# Side-chain changes in a nanobody against a bacterial DUF503 protein

The target is a bacterial DUF503 domain-containing protein.

Target sequence: MLLYLELKIFIRSSHSLKDKRQVVHSIKDRLKSRYNLSVSELNSDNKWQTATLGIAYVGQDGKDMERMKRNIEENIYLNGNAEILSVKEEIL

Starting nanobody, numbered sequentially along the chain: QVQLVETGGGLVQPGGSLRLSCTASGFAFSNNNMTWYRQAPGKQRELVAVINDAGDRTNYTDSVRGRFTISRDNTKNMVYLQMNSLKPEDTAVYYCNVAGVDSWGQGTQVTVSS

Modelled complex:
């Protein structure tokens, strides 16, 4: 099964586009290093405190998908100095 | 087997305080991050607060930042949520959990009502 997540994140500590790029890069690297998933920043814009991440994960079943969603959420909150504003989820 | 037991919920007036406790067993508690979630009737379960394994990094959802404090005691396998300045919007069943665990405790009901 394929889980696709589209996450809009808020980076409270960001005060410039440079700050945002550094935090987003760090989040992407940590997620890819800890989990078997694909992650990309979507829809570049001029907002310096928000970013959209697209994440793809191949999992076994619904429980595996739910565990991975929680892992991603916790990682963003604990390590990214960021929070999640919205989630769009598709199971393919 | 993993066991998670939440306590400390109750009925309080707006502006009041409660302290929630979670006792955890059946896994290596001190090696895991811990998360408080809440679920209001008719809503999805949402993250409230998270704390890392060492207890020195925390984060909160925006609606509780500055009002709630997560802490842990690795010698007792406990995680806590100090809730101050409670609002009716905080009314929910509160759960502690860890991301890799599929089982949930019964939760503890928090009701904030004038």
């Amino acid at each position: 099964m394929l889980l696709y997540l589209e996450l809009k994140i808020f980076i409270r500590s960001s005060h410039s586009l440079k700050d945002k790029r550094q935090v987003v890069h760090s989040i992407k690297d940590r997620l890819k290093s800890r989990y078997n998933l694909s992650v990309s920043e979507l829809n570049s814009d001029n907002k310096w405190q928000t970013a959209t991440l697209g994440i793809a994960y191949v999992g076994q079943d619904g429980k595996d998908m739910e565990r991975m969603k929680r892992n991603i959420e916790e990682n963003i909150y604990l390590n990214g100095n960021a929070e999640i504003l919205s989630v769009k989820e598709e199971i393919l | 087997q993993v066991q998670l037991v939440e306590t400390g919920g109750g009925l309080v007036q707006p502006g009041g305080s409660l302290r929630l406790s979670c006792t955890a067993s059946g896994f290596a508690f001190s090696n895991n991050n811990m998360t408080w979630y809440r679920q209001a009737p008719g809503k999805q379960r949402e993250l409230v607060a998270v704390i890392n394994d060492a207890g020195d990094r925390t984060n909160y959802t925006d609606s509780v930042r500055g009002r709630f404090t997560i802490s842990r005691d690795n010698t007792k396998n406990m995680v806590y949520l100090q809730m101050n300045s409670l609002k009716p919007e905080d009314t929910a069943v509160y759960y502690c959990n860890v991301a890799g665990v599929d089982s949930w405790g019964q939760g503890t009901q928090v009701t904030v009502s004038s």

All structures and binding effects here are computed estimates, and none has been tested by experiment.

## V101N

What happens when V101, in the nanobody's CDR3, becomes a polar asparagine?

Result: Predicted affinity is essentially unchanged. V101 hydrogen-bonds to the target's R70 through its backbone, and N101 does the same. A main-chain bond can survive a side-chain swap, which probably explains the tie. The starting sequence remains the working design.

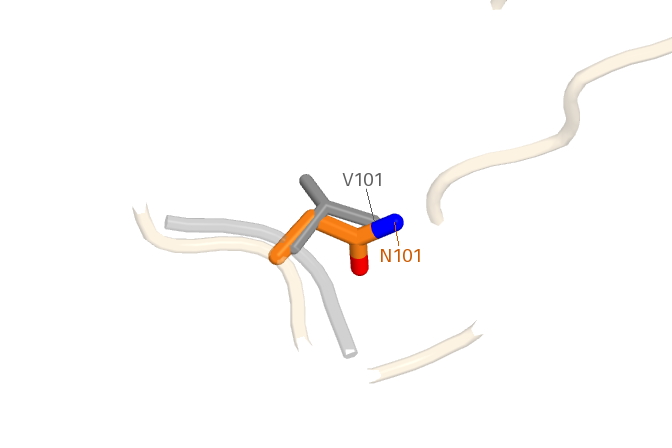
Close-up of V101N, with the old side chain gray and the new one orange; target residues, blue in these close-ups, are too distant to be drawn here. Throughout, dashed lines are the polar contacts of just the one model drawn; the text counts only contacts that most of the models share.

## N33G

How does the nanobody fare with glycine in place of N33 in CDR1?

Result: The change is computed to be strongly unfavorable. N33 rests against L78 on a target helix, whereas the glycine variant cannot be placed reliably on the target. Removing the side chain may both empty that space and loosen the loop. N33 stays.

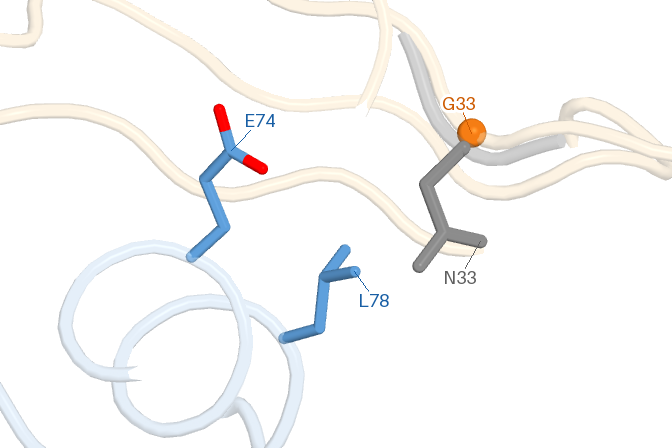
N33G with target residues E74 and L78.

## N33M

And with a long, nonpolar methionine at that position?

Result: Predicted affinity is lower, though the drop is smaller than with glycine. Methionine might seem a natural partner for the target's L78, but the variant's binding geometry is uncertain. The site may need asparagine's compact, polar shape, and the working design keeps it.

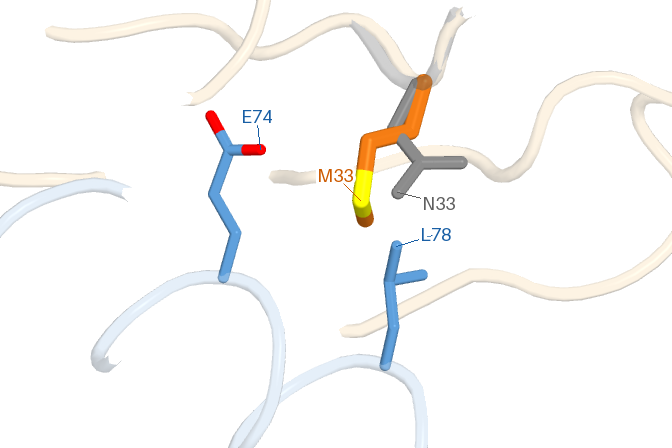
N33M laid onto the earlier design's pose, with target residues E74 and L78.

## V50L

What does one extra carbon do at V50 in CDR2?

Result: Leucine is predicted to diminish binding. V50 nestles against the target's Y77 and L78, a hydrophobic patch, and with leucine no dependable pose emerges. Both side chains are nonpolar, so size or branching is the likely difficulty. Valine is retained.

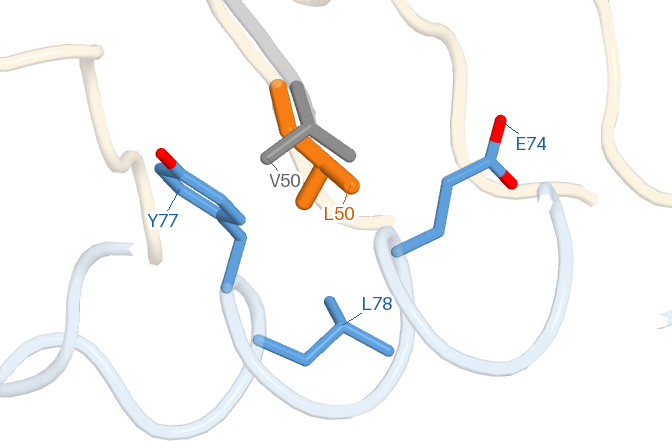
V50L with target residues E74, Y77 and L78.

## T58N

What follows from exchanging one small polar residue for another at CDR2 position 58?

Result: The exchange is predicted to be harmless, with no gain either. T58 only grazes the target's L78, and N58 has no lasting contact with the target, so there seems little to lose here. The working design keeps T58.

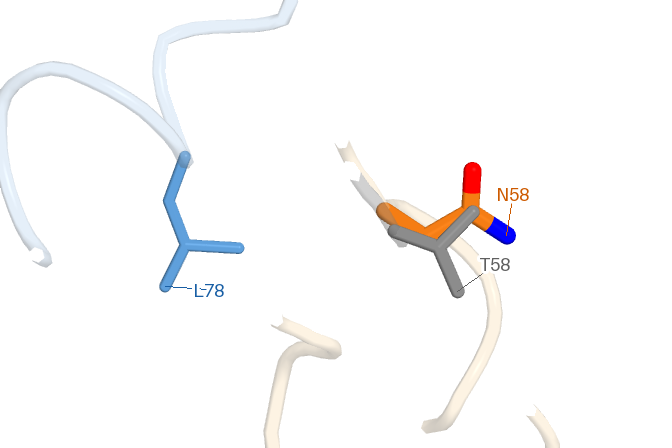
T58N with target residue L78.

## N59D

What if N59, next along CDR2, becomes an aspartate of nearly the same shape?

Result: This is predicted to be very harmful. N59 hydrogen-bonds to the backbone of the target's Y77 and A82 and also lies against Y77. The aspartate variant has no trustworthy pose. Asparagine's amide can donate hydrogen bonds, while a charged aspartate can only accept them and may end up facing backbone oxygens. N59 stays.

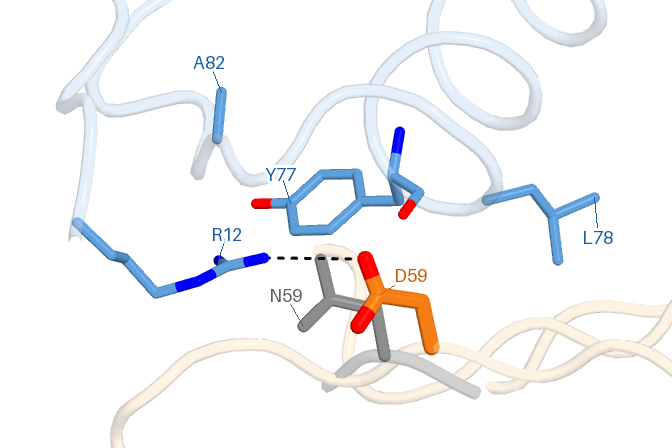
N59D with target residues R12, Y77, L78 and A82.

## G100D

How does an aspartate do in place of G100 in CDR3?

Result: The change is predicted to boost binding. G100 merely brushes the target's R67 and N71, whereas D100 forms a hydrogen bond with N71. The carboxylate plausibly supplies a polar partner where glycine has no side chain to offer, and its charge may suit the arginines nearby. G100D enters the working design.

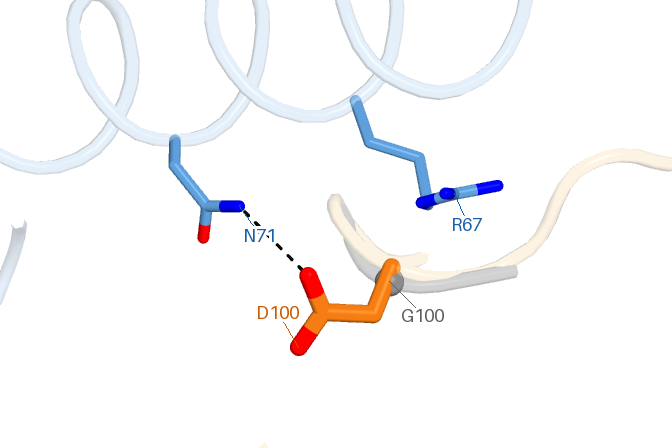
G100D with target residues R67 and N71.

## R57T

What happens when the long, charged R57 in CDR2 is shortened to threonine?

Result: Predicted affinity stays about level. R57 hydrogen-bonds to the backbone of the target's L78 in the starting model, but in the working design it only skims that residue, as does T57. Neither its length nor its charge appears to matter much. The change is not carried forward.

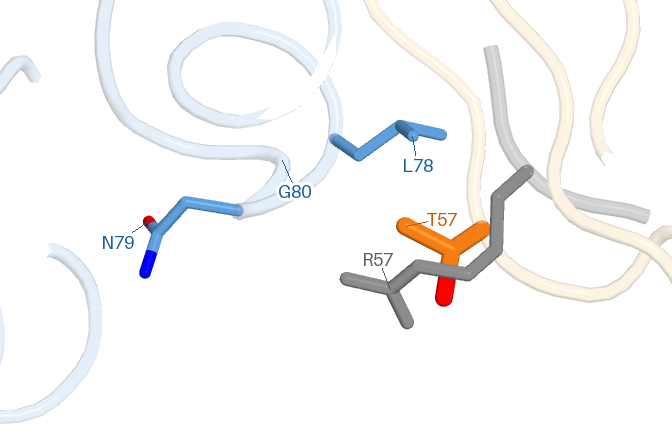
R57T with target residues L78, N79 and G80.

## I51Y

What is the effect of an aromatic tyrosine at I51 in CDR2?

Result: The substitution is computed to be unfavorable. I51 has only a glancing contact with the target's L78, and Y51 makes no consistent contact at all, so the interface offers little explanation. This position usually points into a nanobody's core, where a larger ring could disturb the loop. I51 is kept.

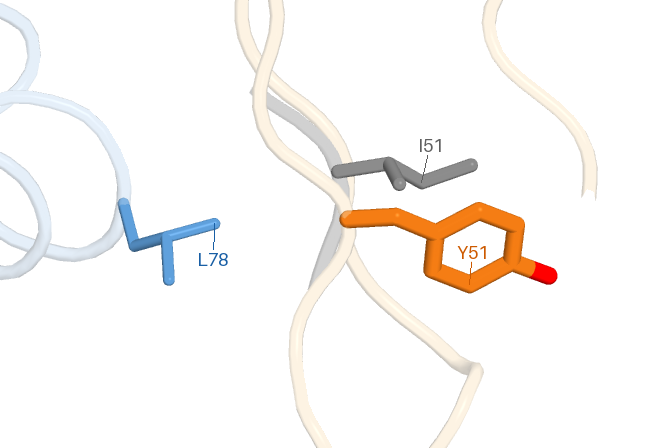
I51Y with target residue L78.

## N33D

How does a negative charge at CDR1 position 33 affect the working design?

Result: Predicted affinity is far lower. With D100 present, N33 hydrogen-bonds to the target's E74 and sits against both E74 and L78. The aspartate variant yields no reliable complex. Turning the amide into a carboxylate would remove a donor and set like charges side by side, a likely reason for the loss. N33 remains.

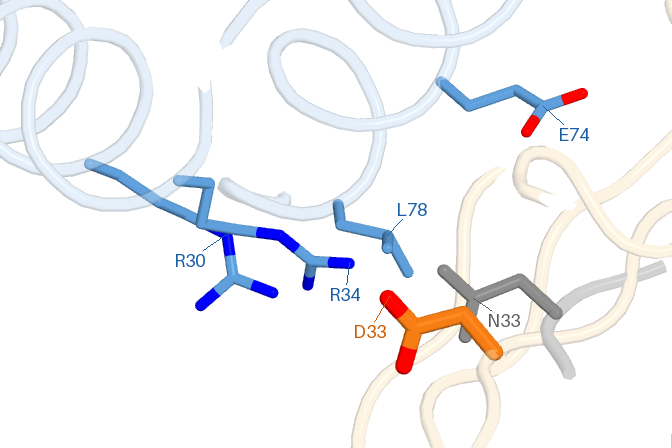
N33D with target residues R30, R34, E74 and L78.

## N52F

What happens if N52 in CDR2 becomes phenylalanine?

Result: The change is predicted to diminish binding sharply. N52 leans on the target's L78, and the phenylalanine variant cannot be positioned with confidence. A ring could in principle pair well with leucine, but it may be too bulky here or upset the shape of CDR2. The working design retains N52.

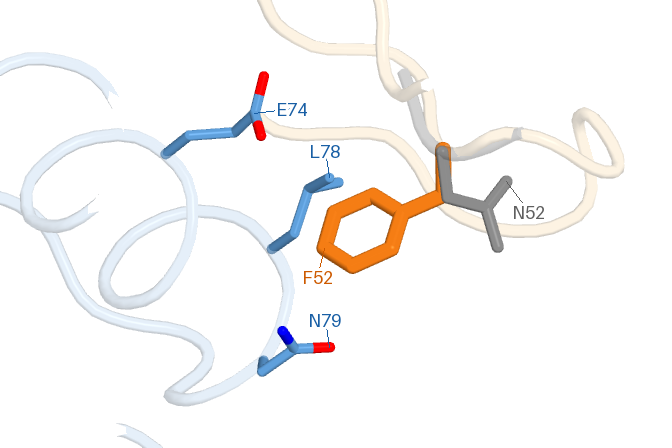
N52F laid onto the earlier design's pose, with target residues E74, L78 and N79.

## N33G with D100 present

What does glycine at position 33 do now that CDR3 carries D100?

Result: It is again predicted to be very harmful. Glycine has no side chain to reproduce N33's hydrogen bond to the target's E74 or its fit against E74 and L78, and the pose is once more uncertain. Together, the glycine, methionine and aspartate variants suggest a need for a modestly sized, neutral polar group. N33 stays.

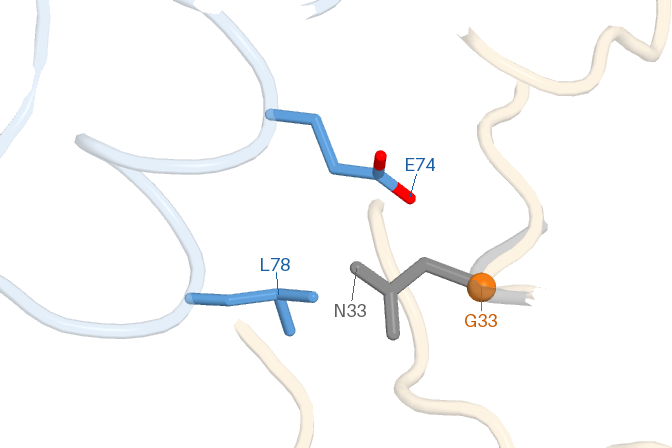
N33G in the D100 background, with target residues E74 and L78.

## T35W

How does tryptophan fare in place of T35, at the end of CDR1?

Result: The change is computed to be highly unfavorable. T35 makes only light contact with the target's E74 in the working design, and the tryptophan variant finds no convincing pose. A light contact need not mean spare room: the large ring probably crowds the target helix. Threonine is kept.

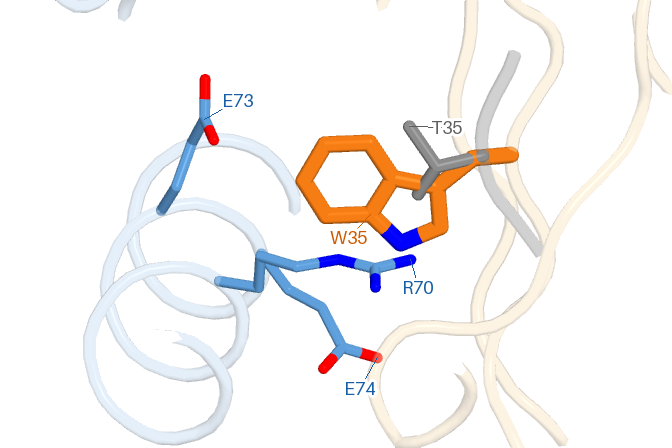
T35W with target residues R70, E73 and E74.

## N97R

What comes of placing arginine at N97, at the base of CDR3?

Result: Predicted affinity is higher. N97 has no persistent contact with the target, but R97 lies along R70, hydrogen-bonds to N71 and forms a salt bridge with E74. Its reach and positive charge seem well matched to that glutamate.

The surrounding contacts shift too. The nanobody's T35 and Y37 settle against E74, with Y37 also hydrogen-bonding to it. Meanwhile N33 loses its bond to E74, N52 its contact with L78, and A99 its backbone bond to R70. N97R joins G100D in the working design.

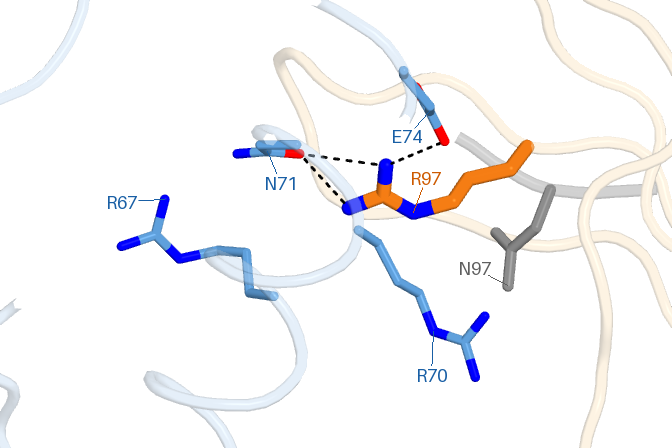
N97R with target residues R67, R70, N71 and E74.

## R97M

What if position 97 stays long but becomes an uncharged methionine?

Result: This is predicted to be harmful. M97 still lies against the target's R70, but lacks the hydrogen bond to N71 and the salt bridge with E74. The nanobody's T35 and Y37 also let go of E74, while Y37 bonds to E73, N33 regains its bond to E74 and N52 returns to L78. The comparison suggests that arginine's charged tip contributes something length alone cannot. R97 stays.

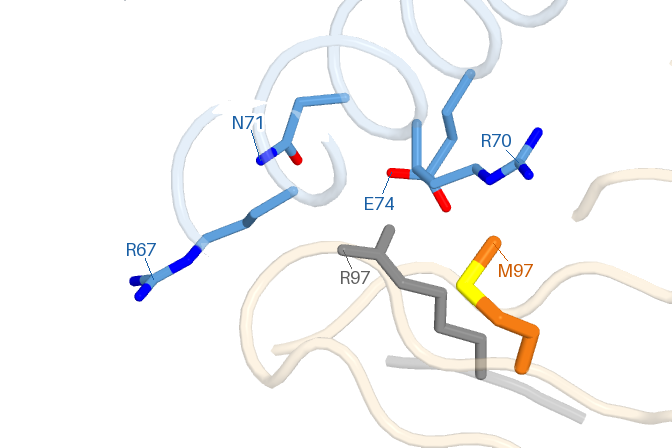
R97M with target residues R67, R70, N71 and E74.

## N59V

How does a nonpolar valine do at CDR2 position 59?

Result: Predicted affinity falls steeply. N59 hydrogen-bonds to the backbone of the target's Y77 and A82 and fits against Y77 and G80, whereas the valine variant has no well-defined pose. Valine and aspartate both lack a side-chain donor, which points to the amide as the important feature. N59 is retained.

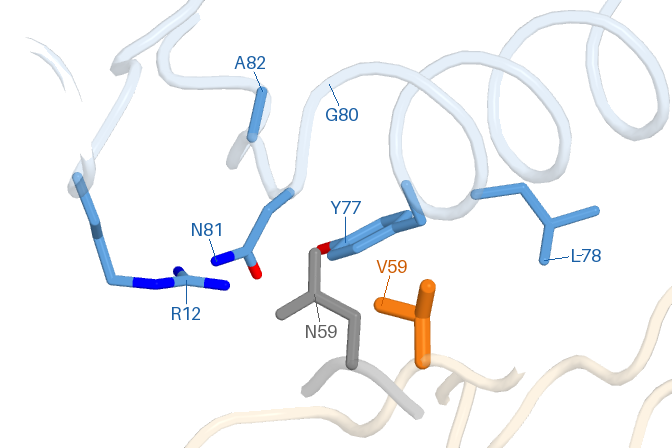
N59V with target residues R12, Y77, L78, G80, N81 and A82.

## V50F

What does an aromatic ring do at V50 in CDR2?

Result: Phenylalanine is predicted to diminish binding. F50 keeps valine's contacts with the target's Y77 and L78 and reaches E74 as well. Elsewhere, the nanobody's R45 gains a backbone hydrogen bond to R70 and N59 a bond to R12, while N33 loses touch with L78. The added contacts do not account for the decline. As with leucine, extra bulk may displace a close fit, and V50 stays.

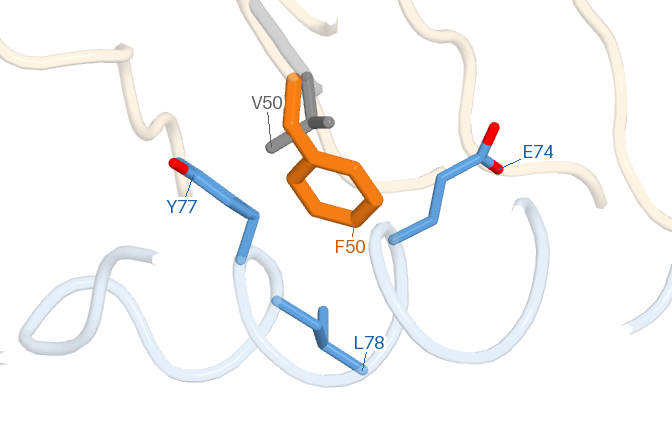
V50F with target residues E74, Y77 and L78.

## T35R

What happens with an arginine at CDR1 position 35?

Result: The change is computed to be strongly unfavorable. In the working design T35 touches the target's E74 and hydrogen-bonds to it, but the arginine variant cannot be placed dependably. Although its charge complements E74, arginine, like tryptophan, is probably too large, and it may also repel the nanobody's own R97. T35 remains.

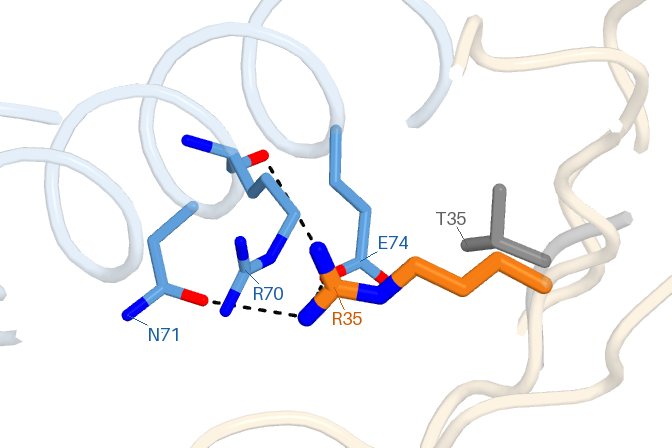
T35R with target residues R70, N71 and E74.

## A99Q

How does the design respond when A99 in CDR3 is extended to glutamine?

Result: The change is predicted to be helpful. A99 only just reaches the target's N71 and E74, while Q99 hydrogen-bonds to R34 and E74. An amide both accepts and donates, which likely suits it to these oppositely charged partners. The neighboring D100 gains a hydrogen bond and close contact with the target's Y35, plus a backbone bond to N71, though T35 gives up its bond to E74. A99Q is carried forward.

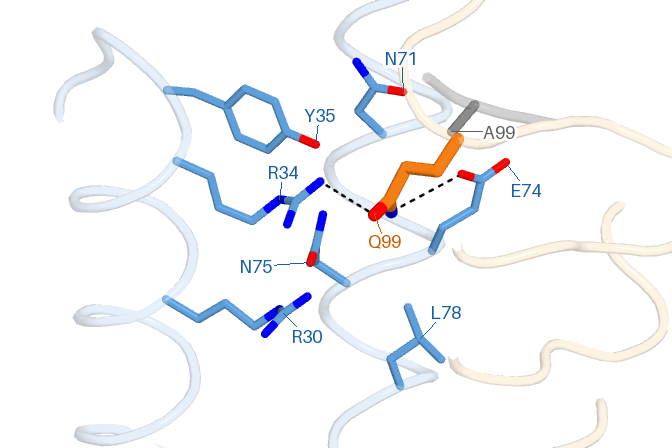
A99Q with target residues R30, R34, Y35, N71, E74, N75 and L78.

## What this target wants from a binder

The best design overall combines G100D, N97R and A99Q. Its predicted affinity is far higher than that of the starting nanobody, and its interface is modeled with confidence.

Final sequence: QVQLVETGGGLVQPGGSLRLSCTASGFAFSNNNMTWYRQAPGKQRELVAVINDAGDRTNYTDSVRGRFTISRDNTKNMVYLQMNSLKPEDTAVYYCRVQDVDSWGQGTQVTVSS

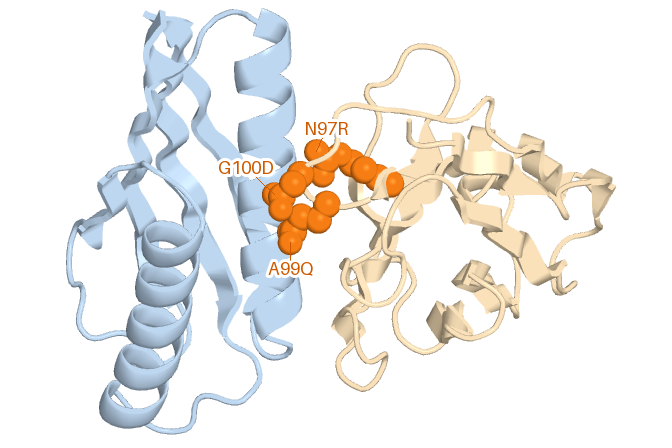
The whole final complex, with the target pale blue, the binder pale orange and the side chains that differ from the start as orange spheres.

The predictions favor a binder that lies along the target helix bearing R70, N71, E74, Y77 and L78, with polar CDR3 side chains matched to their partners. Position 97 does best with a long, positive arginine reaching E74 and N71. At 99, a glutamine links E74 with R34. At 100, an aspartate hydrogen-bonds to N71 and Y35 and, in the final model, forms a salt bridge with R34.

In CDR1 and CDR2, the predictions favor the compact residues already present: N33 beside the target's L78, T35 beside E74, V50 against Y77 and L78, and the amide of N59 bonded to the backbone of Y77 and A82.

Other nanobody residues complete the modeled interface, although no variant tests them. Y37 bonds to the target's E74, L47 and T61 contact Y77, and W104 rests on R70, while R65 and D102 form salt bridges with E83 and K63, respectively. Positions 57, 58 and 101 appear tolerant of the substitutions tried.

The predictions argue against added bulk at nanobody positions 35, 50, 51 and 52, against replacing the amide at 33 or 59, especially with an acid, and against losing the charged tip of R97.